# A minibinder for a Bacillaceae methyltransferase

A single glutamate interrupts a strand of otherwise hydrophobic residues near the end of our target, a class I SAM-dependent methyltransferase from Bacillaceae. That strand, with nearby helices and loops, was the site for a 63-residue minibinder. All structures and binding effects here were computed rather than measured, so they may be mistaken.

Target sequence: MNYTYLDCLAIFGVGGAHPGGLQLTKEILSREKIDETKSILDAGCGTGQTSAYIAEQYQCHVTSLDCNKIMLDKARQRFSSLHLPIDVKQGSTENLPFDEDLFDMILSESVISFTDVSLTIPEFKRVLKPNGVLLAIEMVL

Starting binder: PHFVLVFVLHNDPEEQTAEARPVLVVDEDDDEEISDEELEARYERAERQADRMSRLLRKYLYQ

Predicted complex (target, then binder):
């Protein structure tokens, strides 16, 4: 692959887990077919910014997971103030607290590179439904 | 300007594709000016990382 496949996005805003922030994530999500019948895992949800967007924009079922309690407490406050019925779980992507074949989509923002990939990817595959989608955004190191 | 990697992976047993691609991000407040040579170097670094991650994803997703 050569550099002539460069996709250029001018992104307004700061914040989120990566360059481009929530605006990049919104653009990538818009290319997928998401509706109110879908169940989506936000794996490494942080303070819940993306989870809230997905729940509001698509009216789908969102589960938000992070290993960091301080982040999850902030996420819970956000979801409560916005009246979003998002399921919140504390856990590690290397050993997800879910049964197999549960999610239509997993969103992973700046998570995989900080994990043992030999554990995280099999866990993502295990909880992902057949024909489900893993959407990952990673920083270039 | 920065590159991020975007991976879209479908859990389809008949399509075992795991492909990452670099996406160039230019924030509105980014006043960094770089040469074409530096931009190309950043792209090539992003491509190498994308290739490594794609191989890891295929290794653990489709085994």
């Amino acid at each position: 692959m050569n550099y002539t496949y460069l996709d250029c996005l001018a992104i307004f805003g700061v914040g989120g887990a990566h360059p481009g922030g929530l605006q990049l994530t919104k653009e990538i999500l818009s290319r997928e077919k998401i509706d109110e019948t879908k169940s989506i895992l936000d794996a490494g949800c942080g303070t819940g910014q993306t989870s809230a967007y997905i729940a509001e924009q698509y009216q789908c079922h969102v589960t938000s997971l992070d290993c960091n309690k301080i982040m999850l407490d902030k996420a819970r406050q956000r979801f409560s103030s916005l009246h979003l019925p998002i399921d919140v779980k504390q856990g590690s992507t290397e050993n997800l607290p879910f049964d197999e074949d549960l999610f239509d989509m997993i969103l992973s923002e700046s998570v995989i590179s900080f994990t043992d990939v030999s554990l995280t990817i099999p866990e993502f595959k295990r909880v992902l439904k057949p024909n489900g989608v893993l959407l990952a955004i990673e920083m270039v190191l | 300007p920065h590159f991020v990697l975007v991976f879209v992976l479908h859990n389809d047993p008949e399509e075992q594709t795991a492909e990452a691609r670099p996406v160039l991000v230019v924030d509105e407040d980014d006043d960094e000016e770089i040469s074409d040579e530096e931009l190309e170097a950043r792209y090539e670094r992003a491509e190498r990382q994308a290739d490594r991650m794609s191989r890891l994803l295929r290794k653990y997703l489709y085994q």

In the starting model, the binder's first strand paired with that target strand, which carries Glu138. A second binder strand and the following loop ran along target residues 7 to 12. The binder's helix stretched from target Val140 to the target helix bearing Ile121 and Lys125. Each trial edited the best design so far and was compared with it.

## The binder's first strand and loop

We began with F3N+V6L+H10Y, all in the first strand, which was predicted to destabilize the complex. Binder Asn3 made backbone hydrogen bonds with target Gly13 and Val140, where phenylalanine had only grazed Val140. Binder Leu6 kept the contact with target Ile28, and binder Tyr10 reached target Thr4 as well as Val133. But the binder shifted and lost packing on target Cys8, Pro19 and Gly132, perhaps outweighing those gains.

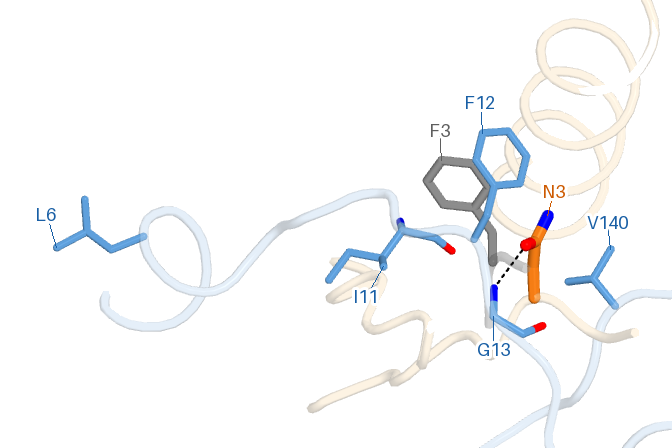
F3N is shown near target Phe12, Gly13 and Val140, with the old side chain gray, the new one orange and target residues blue. Throughout, dashed lines are the polar contacts of just the one model drawn; the description keeps to bonds found in a majority of the models.

V8F+D27Y+E47H, spread over strand, loop and helix, was predicted to be harmful. Binder Phe8 settled against target Leu135, and binder Tyr27 against target Val14, Pro19 and Gly20, both improving on faint contacts. Position 47 had no lasting contact either way. Meanwhile binder His2 left target Pro19, and binder Leu61 lost its backbone hydrogen bond to target Lys125. The aromatic rings may have gained contacts at their neighbors' expense.

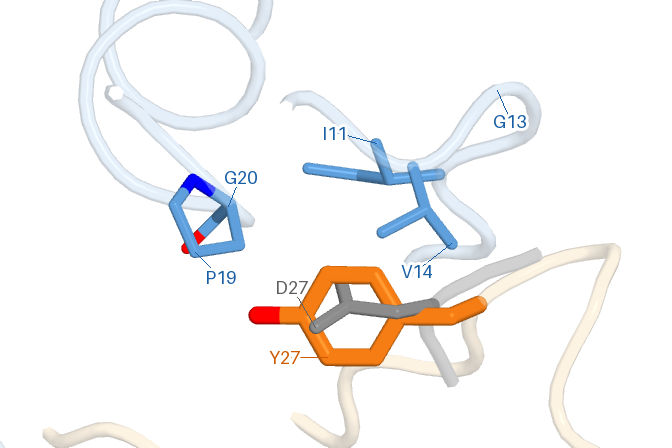
D27Y is shown with target Val14, Pro19 and Gly20.

The single strand edit L5W was predicted to destabilize the complex severely. Tryptophan kept the backbone pairing with target Glu138, but leaned on that glutamate, whereas leucine had leaned on target Val140. Binder Phe3 engaged Val140, and binder Gln49 lost its hydrogen bond to the target Met139 backbone. I infer that the large ring crowded the meeting point of the binder's strand and helix.

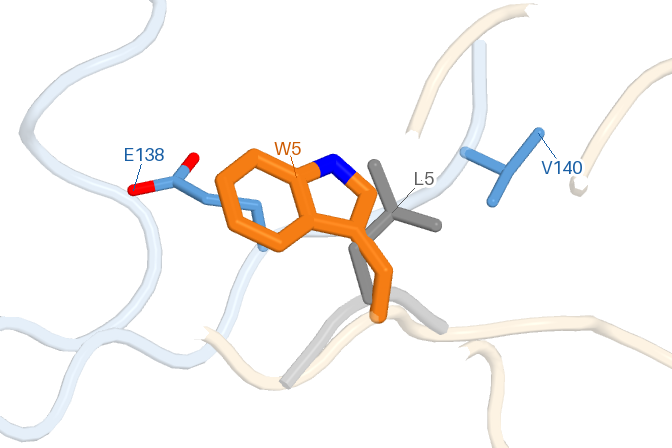
L5W is shown beside target Glu138 and Val140.

D27E, in the loop, was predicted to be harmless but no help. Aspartate had only brushed target Ile11 and Gly20, while the longer glutamate formed a hydrogen bond to the Gly20 backbone. Such a bond may do little more than replace one with water. The starting design stayed in place.

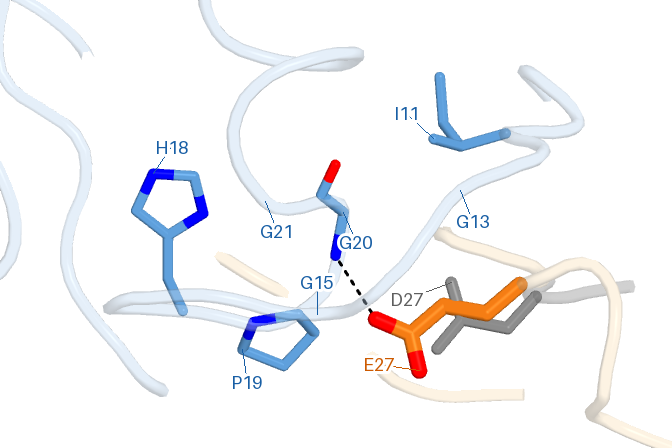
D27E is shown with target Ile11, Pro19 and Gly20.

## Where strand and helix meet the target's tail

For L5F+L56K, the prediction was a less stable complex. Binder Phe5 kept leucine's contacts and added packing on target Glu138, while Lys56, in the binder's helix, drew closer to target Val117. As with tryptophan, binder Gln49 lost its bond to target Met139. That repetition suggests trouble with a ring at position 5, although the lysine could share the blame.

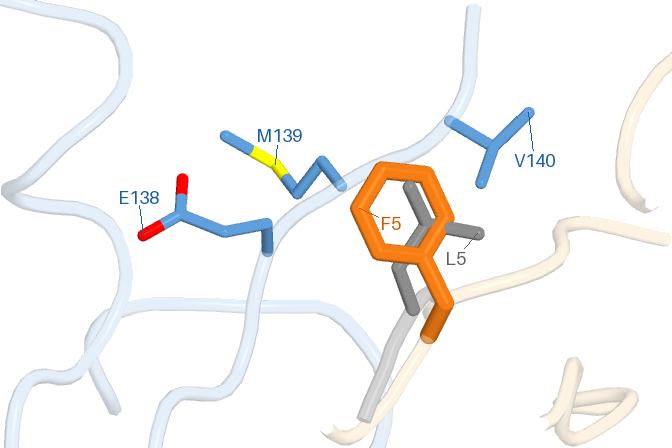
L5F is shown with target Glu138, Met139 and Val140.

F3L+A46V was predicted to be very harmful. Binder Leu3 packed and paired with target Val140, which phenylalanine had scarcely reached. In the binder's helix, Val46 touched the same residue as alanine had, and binder Val4 lost target Ile137. These contacts hardly explain so large an effect. Valine is less comfortable in a helix and may have crowded this corner, but neither edit was tried alone.

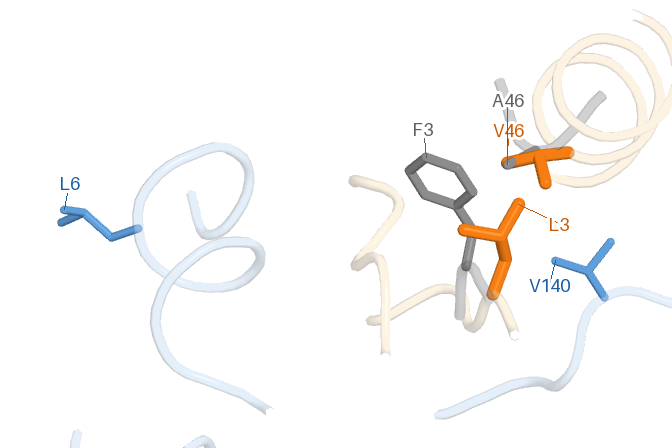
F3L and A46V are shown with target Leu6 and Val140.

## The end of the binder's helix

D27E+L56F+L61E was predicted to destabilize the complex. Binder Glu27 again bonded to target Gly20, and binder Phe56 spread across target Val117, Ser118 and Ile121. Binder Leu61 had packed on target Ile121 and Lys125, but glutamate was left just skimming the lysine, despite their opposite charges. Binder Met53 also lost target Ile112. Putting a charge on a hydrophobic patch is a plausible, though unisolated, cause.

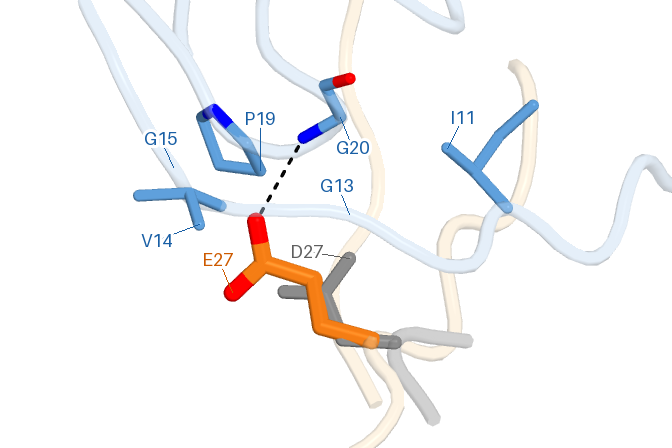
D27E is shown near target Val14, Pro19 and Gly20.

L61F was predicted to stabilize the complex. Phenylalanine retained leucine's packing on target Ile121 and Lys125 and its backbone hydrogen bond to Lys125, while extending to target Leu128 and Leu134. The ring seems to have filled a hydrophobic hollow that leucine only partly covered. Because this edit came alone, we can credit it, and it became part of the best design so far.

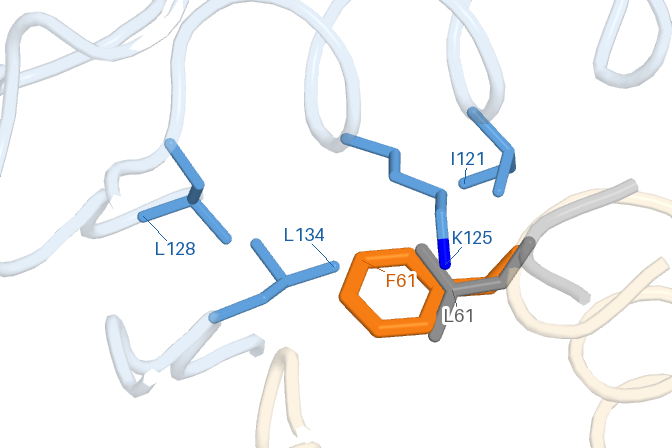
L61F is shown with target Ile121, Lys125, Leu128 and Leu134.

## The middle of the strand and the outer positions

Next came L5N+F7Y+D27E, which was predicted to be helpful. Binder Asn5 kept the backbone pairing with target Glu138 but gave up leucine's packing on Val140. Binder Tyr7 matched phenylalanine's contacts with target Ala136 and Glu138, and position 27 bonded to target Gly20 before and after. Binder Leu9 regained packing on target Leu134. A tyrosine hydroxyl might suit the neighboring glutamate, but no such hydrogen bond was seen. All three edits were carried forward.

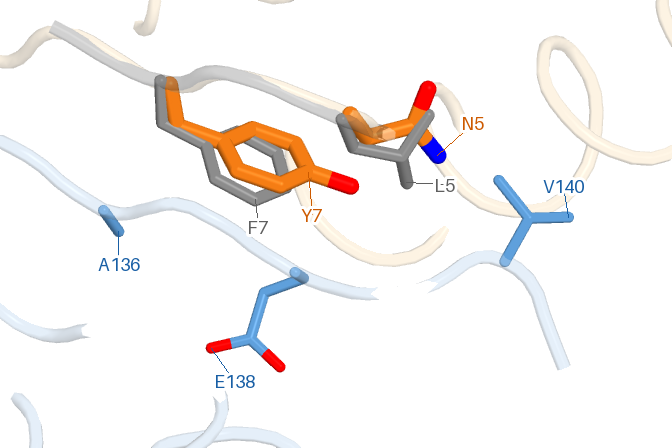
F7Y and L5N are shown with target Ala136, Glu138 and Val140.

A18V+A41R, in a loop and the helix, was predicted to stabilize the complex. Neither position made a lasting contact with the target, before or after, so the interface offers no explanation. An effect on the binder's own fold or charge is possible. Both edits joined the best design so far.

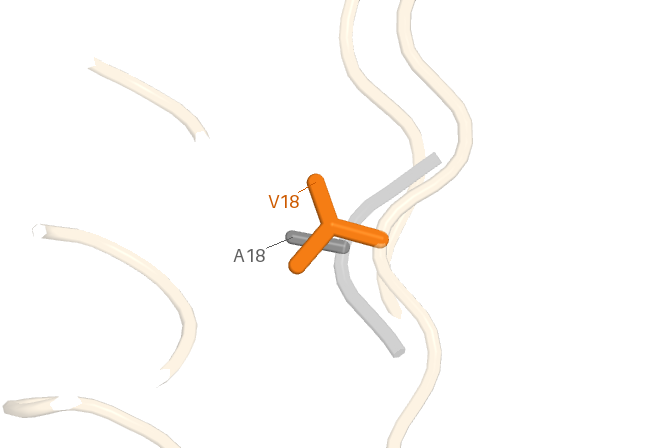
A18V is shown, with no target residue near enough to draw.

## The hydrophobic face of helix and strand

Trimming a helix side chain with L57A was predicted to leave stability about unchanged. Alanine barely reached target Ile121, where leucine had packed, and binder Phe61 lost target Leu134. The neighboring aromatic residues may have covered the patch well enough. Leucine was retained.

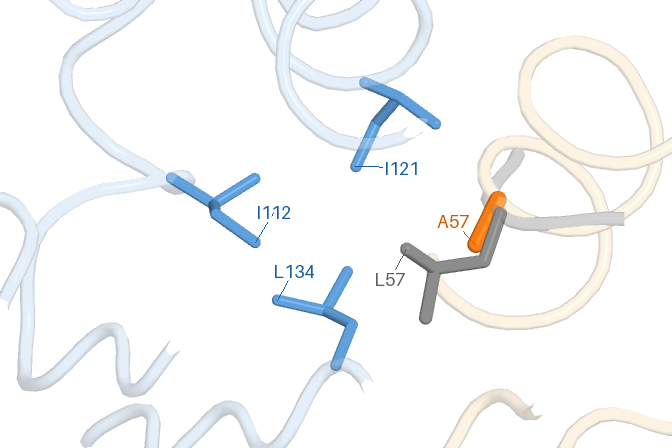
L57A is shown with target Ile112, Ile121 and Leu134.

V8N+L57K was predicted to be strongly destabilizing. Binder position 8 exchanged packing on target Leu135 for a hydrogen bond to target Glu32. Binder Lys57 lost leucine's packing and lay loosely near target Ile121, Leu134 and Ala136, and the whole binder shifted. Since alanine was tolerated at 57, lost bulk is an unlikely explanation. A charge among hydrophobic residues, the polar group at 8, or both could be responsible.

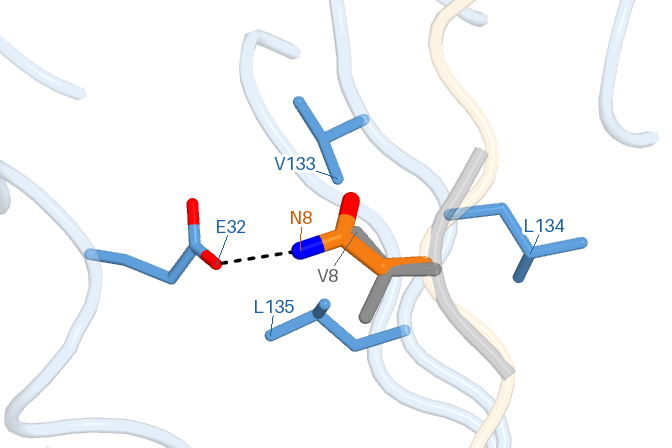
V8N is shown with target Glu32, Val133, Leu134 and Leu135.

The reversal N5L was predicted to be neutral. Leucine recovered its packing on target Val140 and kept the backbone pairing with Glu138. Elsewhere, binder Arg21 gained a salt bridge to target Asp7, and binder Val8 lost target Leu135. Asparagine stayed, though it probably had not driven the earlier gain from L5N+F7Y+D27E.

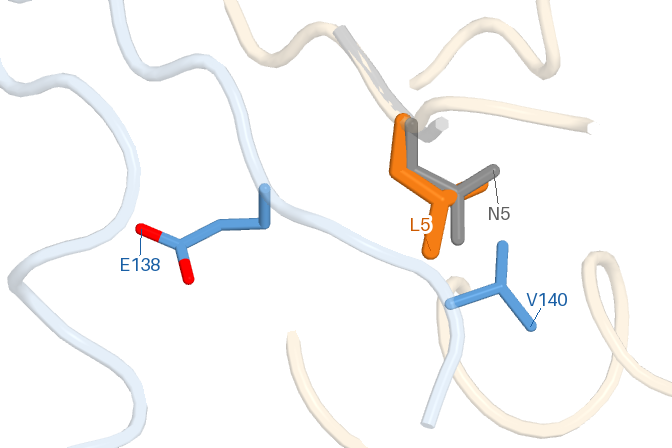
N5L is shown beside target Glu138 and Val140.

Y7M+N11D+L39W was predicted to be harmless, without improving anything. Binder Met7 preserved tyrosine's contacts with target Ala136 and Glu138, and helix position 39 stayed clear of the target. At the strand's end, binder Asn11 had hydrogen-bonded to the backbones of target Leu128, Lys129, Asn131 and Gly132. Aspartate kept only the Gly132 bond but formed a salt bridge with target Lys125, to which binder Phe61 lost its hydrogen bond. Gains and losses may have canceled, and the edits were dropped.

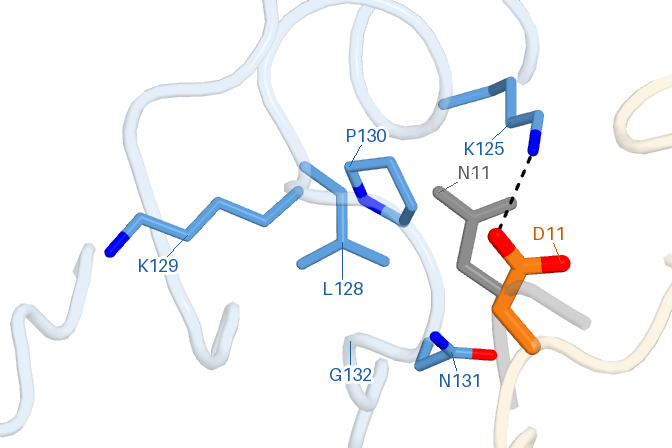
N11D is shown with target Lys125 and the loop from Leu128 to Gly132.

## Along the helix and back to the strand

The two helix edits R45M+Y60F were predicted to make little difference. Methionine gave up arginine's packing and hydrogen bond at target Leu141. Binder Phe60 covered target Val117, Ser118, Ile121 and Pro122 just as tyrosine had, suggesting that the hydroxyl was dispensable. Neither edit was kept.

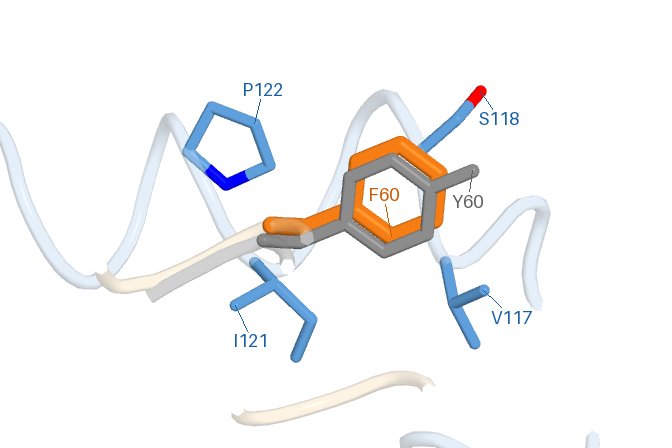
Y60F is shown with target Val117, Ser118, Ile121 and Pro122.

With V4A+E27D+Y60L, predicted stability again stayed about level. Binder Ala4 touched target Met139 in place of Pro19 and Ile137, binder Asp27 kept the bond to target Gly20, and binder Leu60 lost only target Pro122. The binder shifted, and its residues 24 and 26 formed backbone bonds with target His18, which may have compensated for the smaller side chains. The best design so far stood.

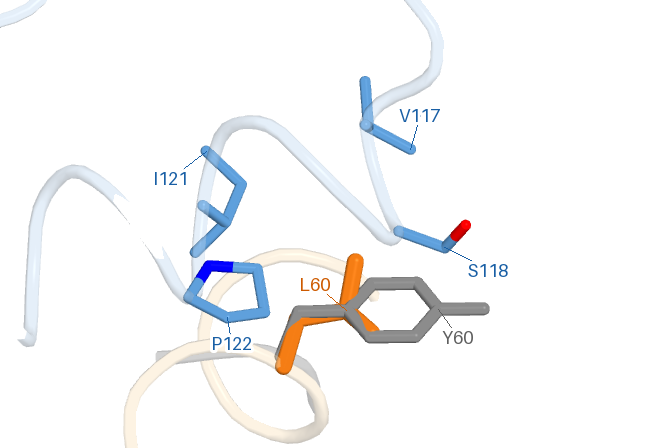
Y60L is shown with target Val117, Ser118, Ile121 and Pro122.

D36N, early in the helix, was predicted to be harmless. Neither aspartate nor asparagine held any steady contact with the target, so this charge apparently mattered little. Aspartate remained.

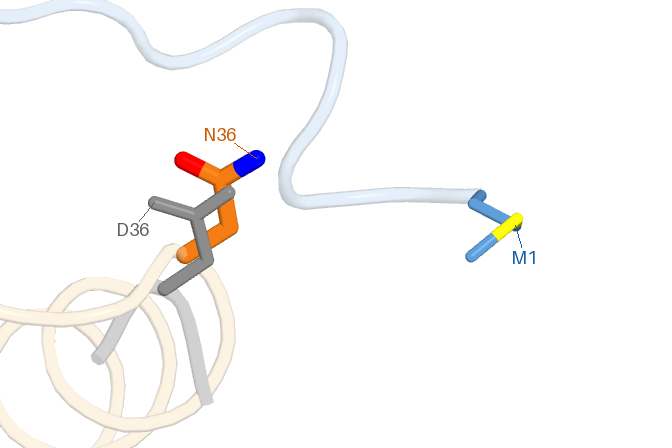
D36N is shown with target Met1.

Y7D+R45S was predicted to destabilize the complex greatly. Binder Asp7 kept the backbone pairing with target Ala136 but lost tyrosine's packing on Ala136 and Glu138. Binder Ser45 lost arginine's hold on target Leu141, and binder Gln49 lost its bond to target Met139. Because methionine had been tolerated at 45, I suspect the aspartate, which put a negative charge near the target's glutamate. Serine may also have contributed, and both edits were discarded.

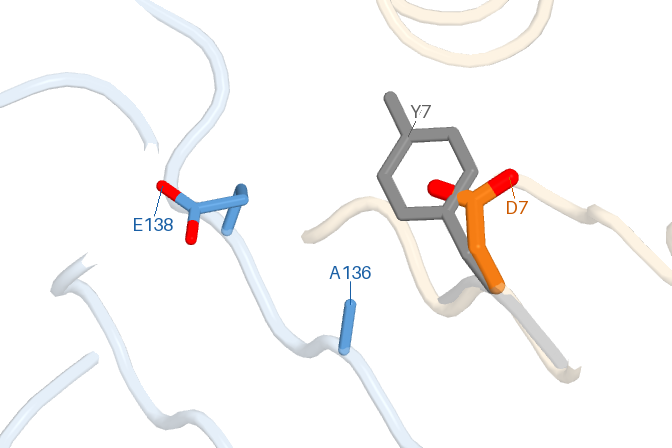
Y7D is shown with target Ala136 and Glu138.

## What this target wants

The best design overall carried L5N+F7Y+A18V+D27E+A41R+L61F. It was predicted to form a far more stable complex than the starting binder, with a confidently modelled interface.

Final binder: PHFVNVYVLHNDPEEQTVEARPVLVVEEDDDEEISDEELERRYERAERQADRMSRLLRKYFYQ

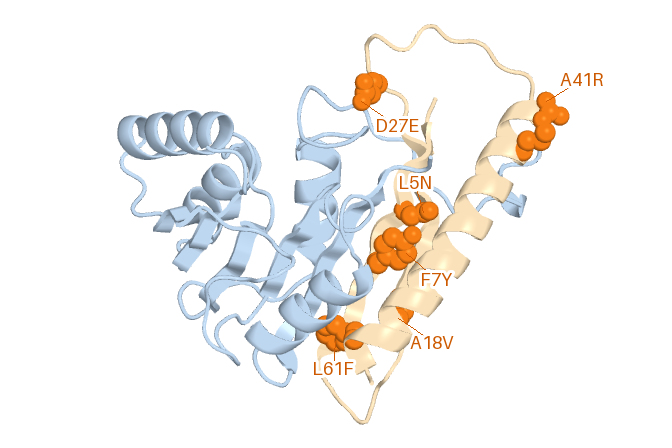
The whole final complex is shown with the target pale blue, the binder pale orange and the side chains that differ from the start as orange spheres.

The predictions favor a binder strand whose positions 5, 7, 9 and 11 pair with the target backbone from Glu138 back to Asn131, supported by a second strand and loop along target Leu9 and Ile11. Binder position 5 suits a modest side chain such as leucine or asparagine. Position 7 suits a large, uncharged one, such as tyrosine or methionine, over target Ala136 and Glu138.

On the binder's helix, the clearest preference is for phenylalanine at 61, between target Ile121, Lys125, Leu128 and Leu134. Position 60 appears to accept several large hydrophobic residues, and 57 takes leucine or alanine. Near the target's tail, the predictions favor keeping binder Ala46 and the hydrogen bonds from binder Gln49.

They argue against a bulky ring at binder position 5, especially tryptophan. Less certainly, because these edits came in groups, they also disfavor aspartate at 7, replacing Phe3 or Val8, and charges at 57 or 61. Extra contacts alone were a poor guide to predicted stability, and added bulk helped most clearly where the target had hydrophobic room for it.